# Designing an antibody Fv against a bacterial thiamine-binding protein domain-containing protein

Target sequence: MLVLFSTFPVDKGESLSSEVARVIQLIDDSGLNYQTTAMGTLIEGEWDQVMALVKQCHMALRQSSRRVYTRLTIDDREGAKDQLTGKVASIETRLGKGIRK

Starting Fv, numbered sequentially along each chain: VH: EVQLVESGAEVKKPGASVKVSCKASGYGVLVPRIHWVRQAPGQRLEWMGWIIILFGTTKYSQKFQDRVTITRDTSASTAYMELSSLRSEDTAIYYCARPGYHSDYVSGRFTRIGLAYWGQGTLVTVSS VL: QSALTQPASVSGSPGQSITISCTGTSSDGEDYGGISWFQQHPGKAPKLMLYDDSKRPSGVSSRFSGSKSGNTASLTISGLQAEDEADYYCSSLDSGQEAVFGGGTKLTVL

Here is the predicted structure of the unmutated complex.
């Protein structure tokens, strides 16, 4: 299953980047395959794994914010694996590890 | 601020087992990856394994894989390391540790820091 | 390479600079942040002093600096002080996040 995921607090204004880093830290710690893009983070995994991680990230932001906006786009295709490939390797190298398109 | 707090010192006989706990606490709900590292007196640091608390997924050092079991309690944000069939050479301080991360908001970089957060250590003494 | 080699001991006088080497490092250490350096005082947990070969965590003195050339990483302590007397470990994480530690170097401040 491939998911495009974004979550952010709506009451933080210019301090948004620290909360984004905290979310990416949780995704990286999960061990699931992921790729950061301009529109959010692509995450690959089984349904229960991805949804547990999404919940964890959302609730982590809710501890410090009264309102959190979360978007999910889910592509669930039977038999699909390894859908994350090196689509943005040149940009990833310039911007550091963990950024993908 | 992230804190890792370990259970108290233990004295065990050869052949017994020991279970050390490591509780993660701080601001926000964190379900971190927890590493276990031991240090025998006068010896180097030895990596034993890690657990992803959210999923219970583990990886073990080949040296310890037959005797170590790492588990967790997700609701308590706590990891456990159990070492079985204890020998006198297992006398050591057992640490839990986790990676840190640095985000540079100007450049947009996200950098992994090594094992930035350590518990205080749990002394396990194995003696007859 | 899965082994990191450090000298068993180094010594220096207050105010001097000393360098501790760590050989066997991977040029492909980018998976989880290159070479880290830890300071450990007796009876204390290790403290992260450097990561990604040369970067300092918040709160670590600029007297601690690092570099890497080929398969050798180096920790340099300038303006040596009595409290710098400790054991120092280099470390890396592999692609599976398995940690590898050097044998440690005992720093004595004379």
């Amino acid at each position: 299953m491939l998911v495009l995921f974004s979550t952010f607090p709506v009451d933080k204004g210019e301090s948004l980047s620290s909360e984004v880093a905290r979310v990416i830290q949780l995704i990286d710690d999960s061990g699931l395959n992921y790729q950061t893009t301009a529109m959010g983070t692509l995450i690959e995994g089984e349904w229960d794994q991805v949804m547990a991680l999404v919940k964890q990230c959302h609730m982590a932001l809710r501890q410090s914010s009264r309102r959190v906006y979360t978007r999910l786009t889910i592509d669930d295709r039977e038999g699909a694996k390894d859908q994350l490939t090196g689509k943005v390797a040149s940009i990833e190298t310039r911007l550091g590890k963990g950024i993908r398109k | 601020e992230v804190q890792l707090v370990e259970s108290g010192a233990e004295v065990k006989k050869p052949g017994a087992s020991v279970k050390v706990s490591c509780k993660a606490s701080g601001y926000g709900v964190l379900v971190p990856r927890i590493h276990w590292v031991r240090q025998a007196p006068g010896q180097r640091l030895e990596w034993m394994g890690w657990i992803i608390i959210l999923f219970g997924t583990t990886k073990y050092s080949q040296k310890f894989q037959d005797r170590v079991t790492i588990t967790r309690d997700t609701s308590a944000s706590t990891a456990y390391m159990e070492l079985s069939s204890l020998r006198s050479e297992d006398t050591a301080i057992y640490y839990c540790a986790r990676p840190g991360y640095h985000s540079d908001y100007v450049s947009g970089r996200f950098t992994r820091i090594g094992l930035a957060y350590w518990g205080q250590g749990t002394l396990v003494t194995v003696s007859s | 390479q899965s082994a990191l080699t450090q000298p068993a001991s180094v010594s220096g006088s207050p105010g001097q600079s000393i360098t501790i080497s760590c050989t066997g490092t991977s040029s492909d250490g980018e998976d989880y942040g290159g070479i880290s350096w830890f300071q450990q005082h007796p009876g204390k947990a290790p403290k992260l002093m450097l990561y990604d070969d040369s970067k300092r965590p918040s709160g670590v003195s600029s007297r601690f600096s690092g570099s890497k050339s080929g398969n050798t990483a180096s920790l340099t302590i300038s303006g040596l002080q009595a409290e710098d007397e400790a054991d120092y470990y280099c470390s890396s994480l592999d692609s599976g996040q398995e940690a590898v530690f050097g044998g440690g170097t005992k720093l004595t401040v004379l």

All structures and binding outcomes here are computed predictions, not measurements.

## Heavy-chain I52L and Y105A

Q: Heavy-chain I52 rests against target S30, and Y105 against target S17 and S18. Are I52L and Y105A predicted to help binding, hinder it, or neither?

A: Hinder it. The variant has no reliable pose, so the baseline stays. Leucine's different branching or the lost ring could be responsible.

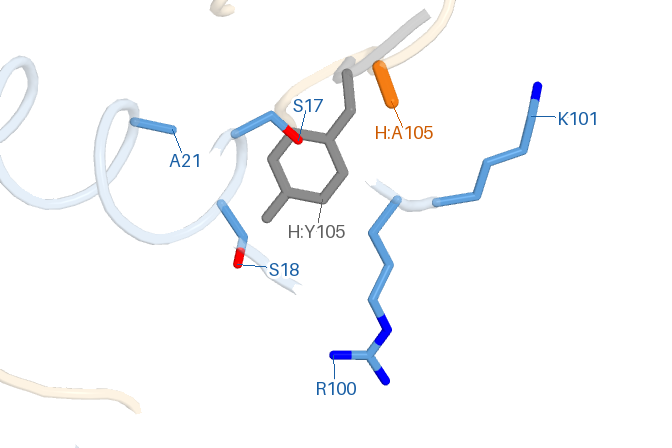
Heavy-chain Y105A near target S17, S18 and A21, with the old side chain gray, the new one orange and the target blue. Dashes in these pictures mark polar contacts in a single prediction; a bond that most other predictions lack is treated as absent in the text.

## Heavy-chain R109I and F110R

Q: Heavy-chain R109 has no steady contact, while F110 lies against target I24 and Q25. What is the predicted net effect of R109I and F110R on binding?

A: A large loss, with no dependable pose. The baseline stays. A charge may be unwelcome beside the nonpolar target I24.

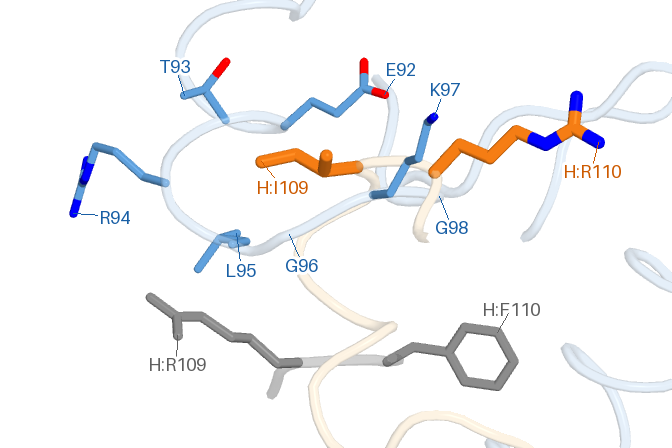
Heavy-chain R109I and F110R, laid onto the baseline pose, near target R94, L95 and G96.

## Heavy-chain R33N and R112W

Q: Heavy-chain R33 grazes target D28 through G31, and R112 forms a salt bridge with target D28. What do R33N and R112W do to predicted affinity?

A: They lower it sharply, leaving no clear pose, and are dropped. Removing positive charge beside the acidic target D28 and D29 is a likely cause.

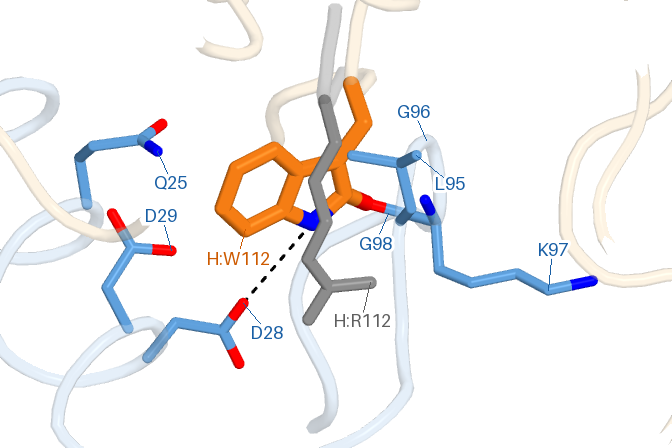
Heavy-chain R112W near target Q25, D28 and D29.

## Heavy-chain V29D and Y105N

Q: Heavy-chain V29 leans on target Q63, and Y105 on target S17 and S18. Should V29D with Y105N count as a predicted gain in binding?

A: No, it is about neutral, and the baseline stays. The pose shifts, heavy-chain D29 only brushes target Q63, and heavy-chain N105 hydrogen-bonds to target S17. Neither original contact seems essential.

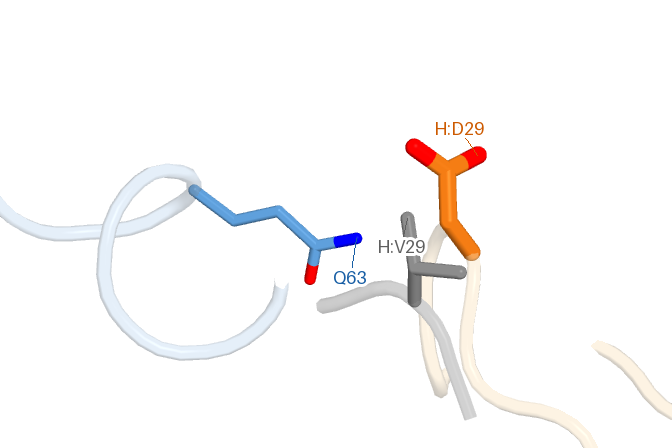
Heavy-chain V29D beside target Q63.

## Heavy-chain Y27W, L30R, F110E and R112G

Q: Heavy-chain Y27 grazes target R22, and L30 target L26 and Q56. Heavy-chain F110 covers target I24 and Q25, and R112 pairs with target D28. Would one expect weaker binding from Y27W, L30R, F110E and R112G?

A: Yes, far weaker binding is predicted, with no reliable pose, so the baseline stays. Trading the salt bridge for a nearby negative charge may leave the loop repelled by target D28.

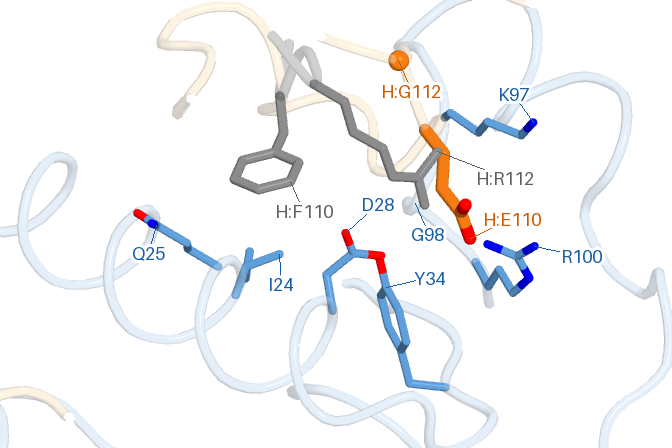
Heavy-chain F110E and R112G, laid onto the baseline pose, near target I24, Q25 and D28.

## Heavy-chain I52Y, F55N, S103Y and F110W

Q: Heavy-chain I52 touches target S30, and F55 target S30, L32 and Q49. Heavy-chain S103 skims target S17 and A21, and F110 meets target I24 and Q25. Do I52Y, F55N, S103Y and F110W strengthen the modelled hold?

A: No, predicted binding weakens, the pose is uncertain, and the variant is dropped. Larger side chains may crowd the interface, while asparagine offers target L32 little nonpolar surface.

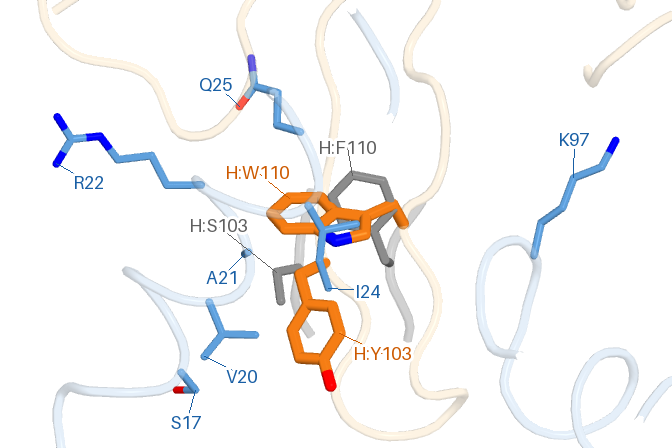
Heavy-chain S103Y and F110W, laid onto the baseline pose, near target S17, A21, I24 and Q25.

## Heavy-chain G28N, L30V, F55I and Y105F

Q: Heavy-chain G28 brushes target R22 and Q63, and L30 target L26 and Q56. Heavy-chain F55 sits on target S30, L32 and Q49, and Y105 on target S17 and S18. What is the predicted verdict on G28N, L30V, F55I and Y105F?

A: A hindrance to binding, without a trustworthy pose. The baseline stays. Both variants replacing heavy-chain F55 fare worse, hinting that its flat ring matters, though neither isolates it.

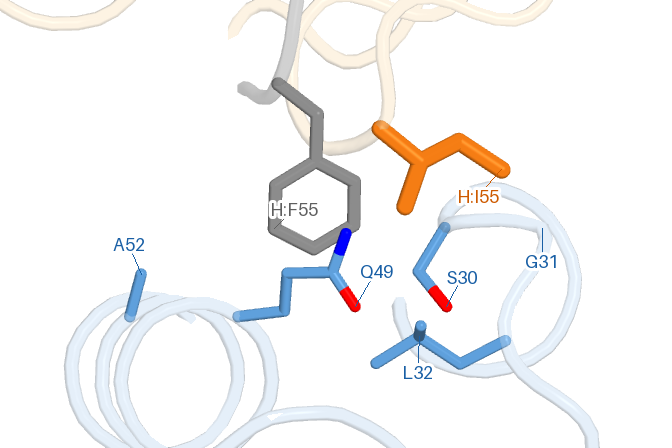
Heavy-chain F55I near target S30, L32 and Q49.

## Heavy-chain I52V, R98Y, Y101W and R109S

Q: Heavy-chain I52 touches target S30, R98 forms a salt bridge with target D29, and R109 has no steady partner. Heavy-chain Y101 lies on target Q25, D28 and D29, hydrogen-bonding to both aspartates. What net change in binding is computed for I52V, R98Y, Y101W and R109S?

A: Essentially none, so the baseline stays. Heavy-chain V52 still touches target S30, Y98 meets target Q25, W101 covers target I24, Q25 and D28, and S109 stays free. Heavy-chain P32 also reaches target L26, and the P99 backbone hydrogen-bonds to target Q25. These gains may offset the lost bonds to the aspartates.

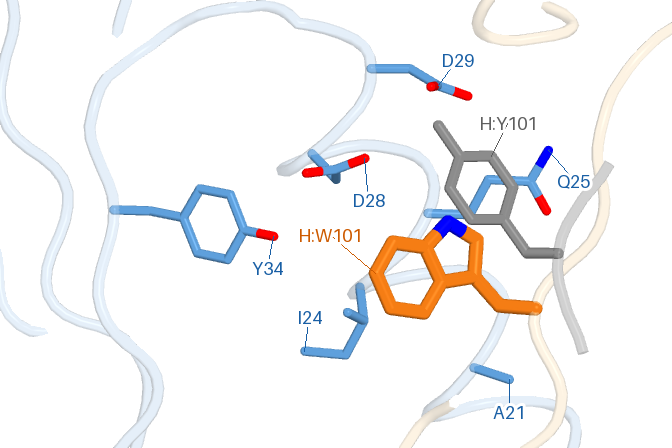
Heavy-chain Y101W near target I24, Q25, D28 and D29.

## Heavy-chain P32A and I53P

Q: Heavy-chain P32 just reaches target D29, and I53 has no steady contact. What do P32A and I53P do to predicted affinity?

A: They raise it, and this variant becomes the baseline. Neither position gains a contact, but the pose shifts and heavy-chain V31 settles against target L26. Proline restricts the backbone, so removing one and adding another may reshape the loops.

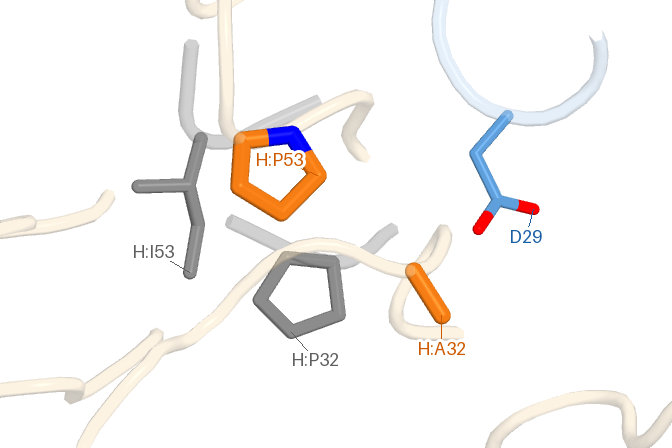
Heavy-chain P32A and I53P, shown with target D29.

## Heavy-chain F110L and light-chain G34S

Q: Heavy-chain F110 rests on target I24 and Q25, while light-chain G34 has no steady contact. Is F110L with G34S a predicted gain-of-binding variant?

A: Yes, and both mutations join the baseline. In a shifted pose, heavy-chain L110 keeps the old contacts and adds packing and a backbone-to-backbone hydrogen bond with target L95. Heavy-chain Y27 now hydrogen-bonds to target R22. A smaller nonpolar side chain may let the loop sit closer, though light-chain S34, still out of contact, could contribute indirectly.

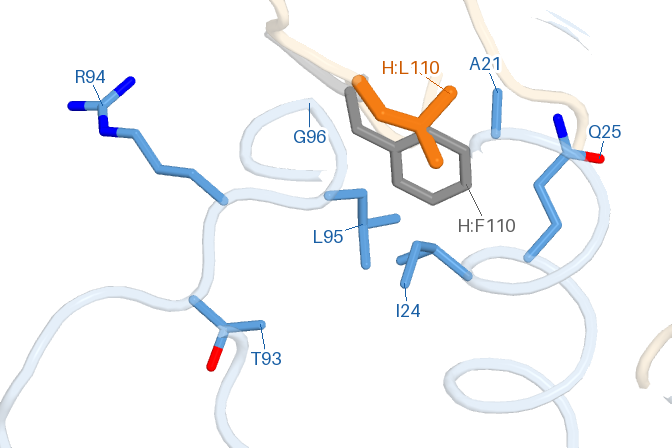
Heavy-chain F110L near target I24, Q25 and L95.

## Heavy-chain Y27W, Y101F, Y105R and R112Y

Q: Heavy-chain Y27 hydrogen-bonds to target R22, and Y101 to target D28 and D29. Heavy-chain Y105 touches target S17 and S18, and R112 pairs with target D28. Would one anticipate poorer binding with Y27W, Y101F, Y105R and R112Y?

A: Yes, much poorer binding is predicted, with no reliable pose. The baseline stays. Since the Y101W variant loses those hydrogen bonds without harm, the missing salt bridge is a stronger suspect.

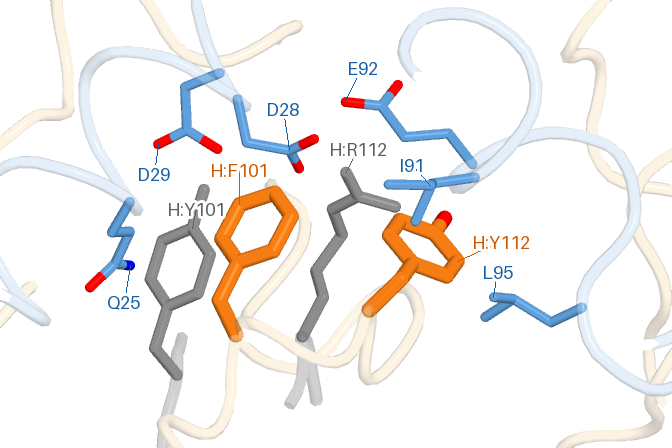
Heavy-chain Y101F and R112Y near target Q25, D28 and D29.

## Heavy-chain I52N and Y105N

Q: Heavy-chain I52 sits against target S30, and Y105 against target S17 and S18. Are I52N and Y105N predicted to tighten the hold?

A: No, predicted binding falls steeply, and the baseline stays. Heavy-chain N52 hydrogen-bonds to the backbone of target D29 and S30, while N105 has no steady partner. The pose shifts, costing heavy-chain Y27 its bond to target R22 and L54 its contact with target Q56. Y105N appears in an earlier neutral variant, so I52N is the likelier cause.

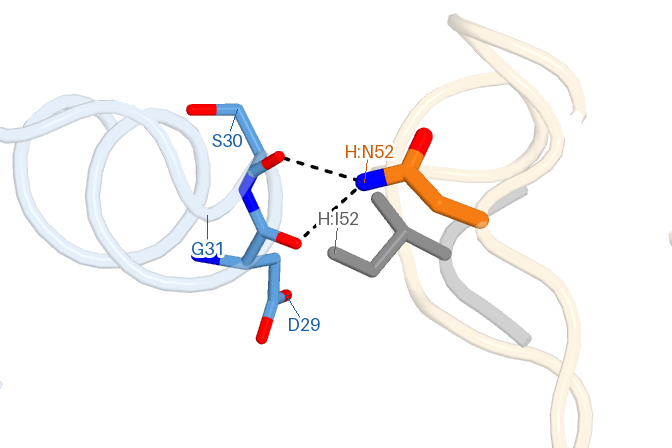
Heavy-chain I52N near target D29, S30 and G31.

## Heavy-chain I52R and L54A

Q: Heavy-chain I52 contacts target S30, and L54 nestles against target A52, L53 and Q56. Do I52R and L54A help or hinder predicted binding, or neither?

A: They hinder it greatly, leaving no dependable pose, and are dropped. Arginine may be too long here, and alanine too short to cover the target's nonpolar patch.

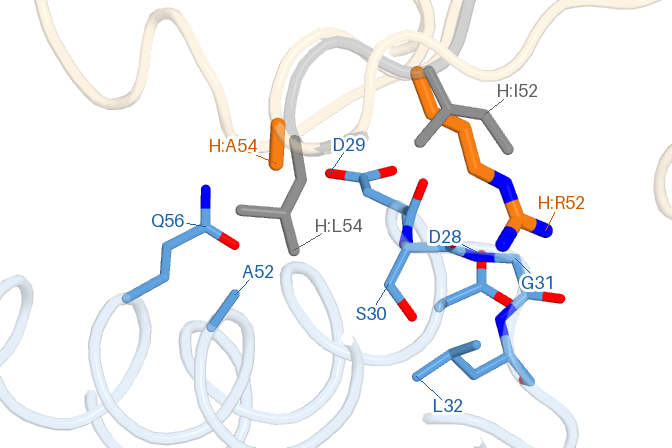
Heavy-chain I52R and L54A, laid onto the baseline pose, near target S30, A52 and Q56.

## Heavy-chain R33K, Y105M, G108D and R109K

Q: Heavy-chain R33 skims target D29 and G31, and Y105 touches target S17 and S18. Heavy-chain G108 grazes target G96, and R109 now lies against target R94 and G96. What is the predicted net effect of R33K, Y105M, G108D and R109K?

A: A loss in binding, so the baseline stays. Heavy-chain M105 keeps its contacts, but K33, D108 and K109 make no steady ones. The pose shifts and heavy-chain L54 leaves target A52. Preserving the arginines' charge is apparently not enough to hold this arrangement.

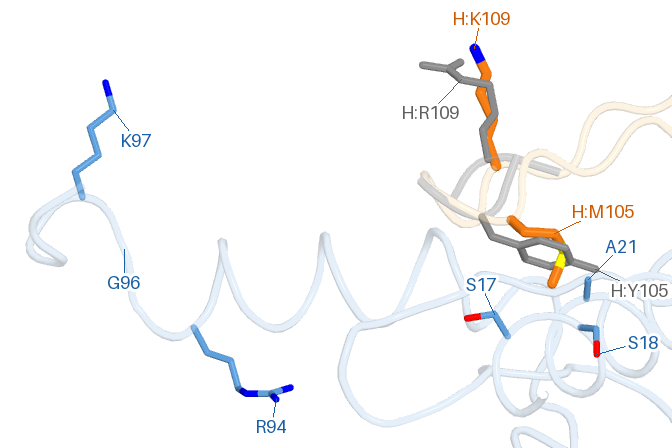
Heavy-chain Y105M and R109K near target S17, S18, R94 and G96.

## Heavy-chain V29A, Y105S and I113M, and light-chain G29V

Q: Heavy-chain Y105 rests on target S17 and S18, while heavy-chain V29 and I113 and light-chain G29 have no steady contacts. What do V29A, Y105S, I113M and G29V do to predicted affinity?

A: They raise it, and all join the baseline, although none of the new residues steadily touches the target. The pose shifts and heavy-chain I52 leaves target S30. Heavy-chain Y27 moves its hydrogen bond to the backbone of target R22 and gains packing on target Q25 and L26. That closer seating may explain the gain, but no single mutation can be credited.

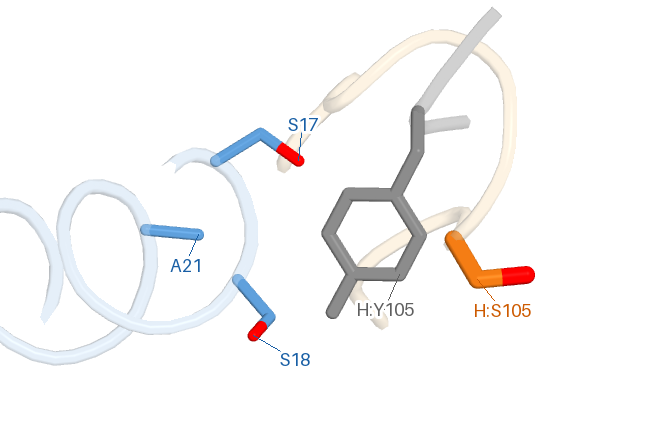
Heavy-chain Y105S near target S17, S18 and A21.

## The best design

The best design carries heavy-chain V29A, P32A, I53P, Y105S, F110L and I113M, plus light-chain G29V and G34S. It has a confidently modelled interface and is predicted to bind far better than the starting Fv.

Final sequence: VH: EVQLVESGAEVKKPGASVKVSCKASGYGALVARIHWVRQAPGQRLEWMGWIIPLFGTTKYSQKFQDRVTITRDTSASTAYMELSSLRSEDTAIYYCARPGYHSDSVSGRLTRMGLAYWGQGTLVTVSS VL: QSALTQPASVSGSPGQSITISCTGTSSDVEDYGSISWFQQHPGKAPKLMLYDDSKRPSGVSSRFSGSKSGNTASLTISGLQAEDEADYYCSSLDSGQEAVFGGGTKLTVL

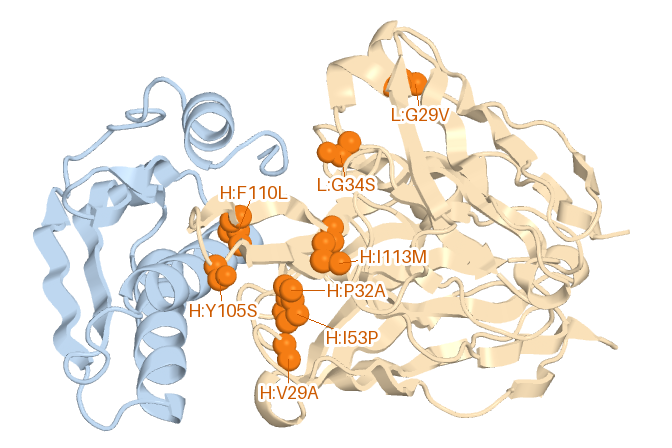
The final complex, with the target pale blue, the binder pale orange and side chains that differ from the start as orange spheres.

## What this target wants

The predictions favor heavy-chain loops wrapped around the target helix running from A21 to S30. The acidic target D28 and D29 suit a positive charge at heavy-chain R112 and an aromatic residue such as heavy-chain Y101. Heavy-chain Y27 supplies a ring and a hydrogen bond around target R22, Q25 and L26.

Nonpolar side chains carry much of the rest: heavy-chain L30 and V31 by target Q56, L54 on target A52 and L53, F55 on target L32, and L110 on target I24. Heavy-chain position 52 appears to prefer isoleucine or valine, while position 105 needs no target contact.

The predictions disfavor replacing heavy-chain R112, putting charge or extra bulk at position 110, and shrinking L54 or F55, although each was tried only alongside other mutations. Positions away from direct contact also deserve attention, since every predicted gain includes such a mutation and comes with a shift in pose.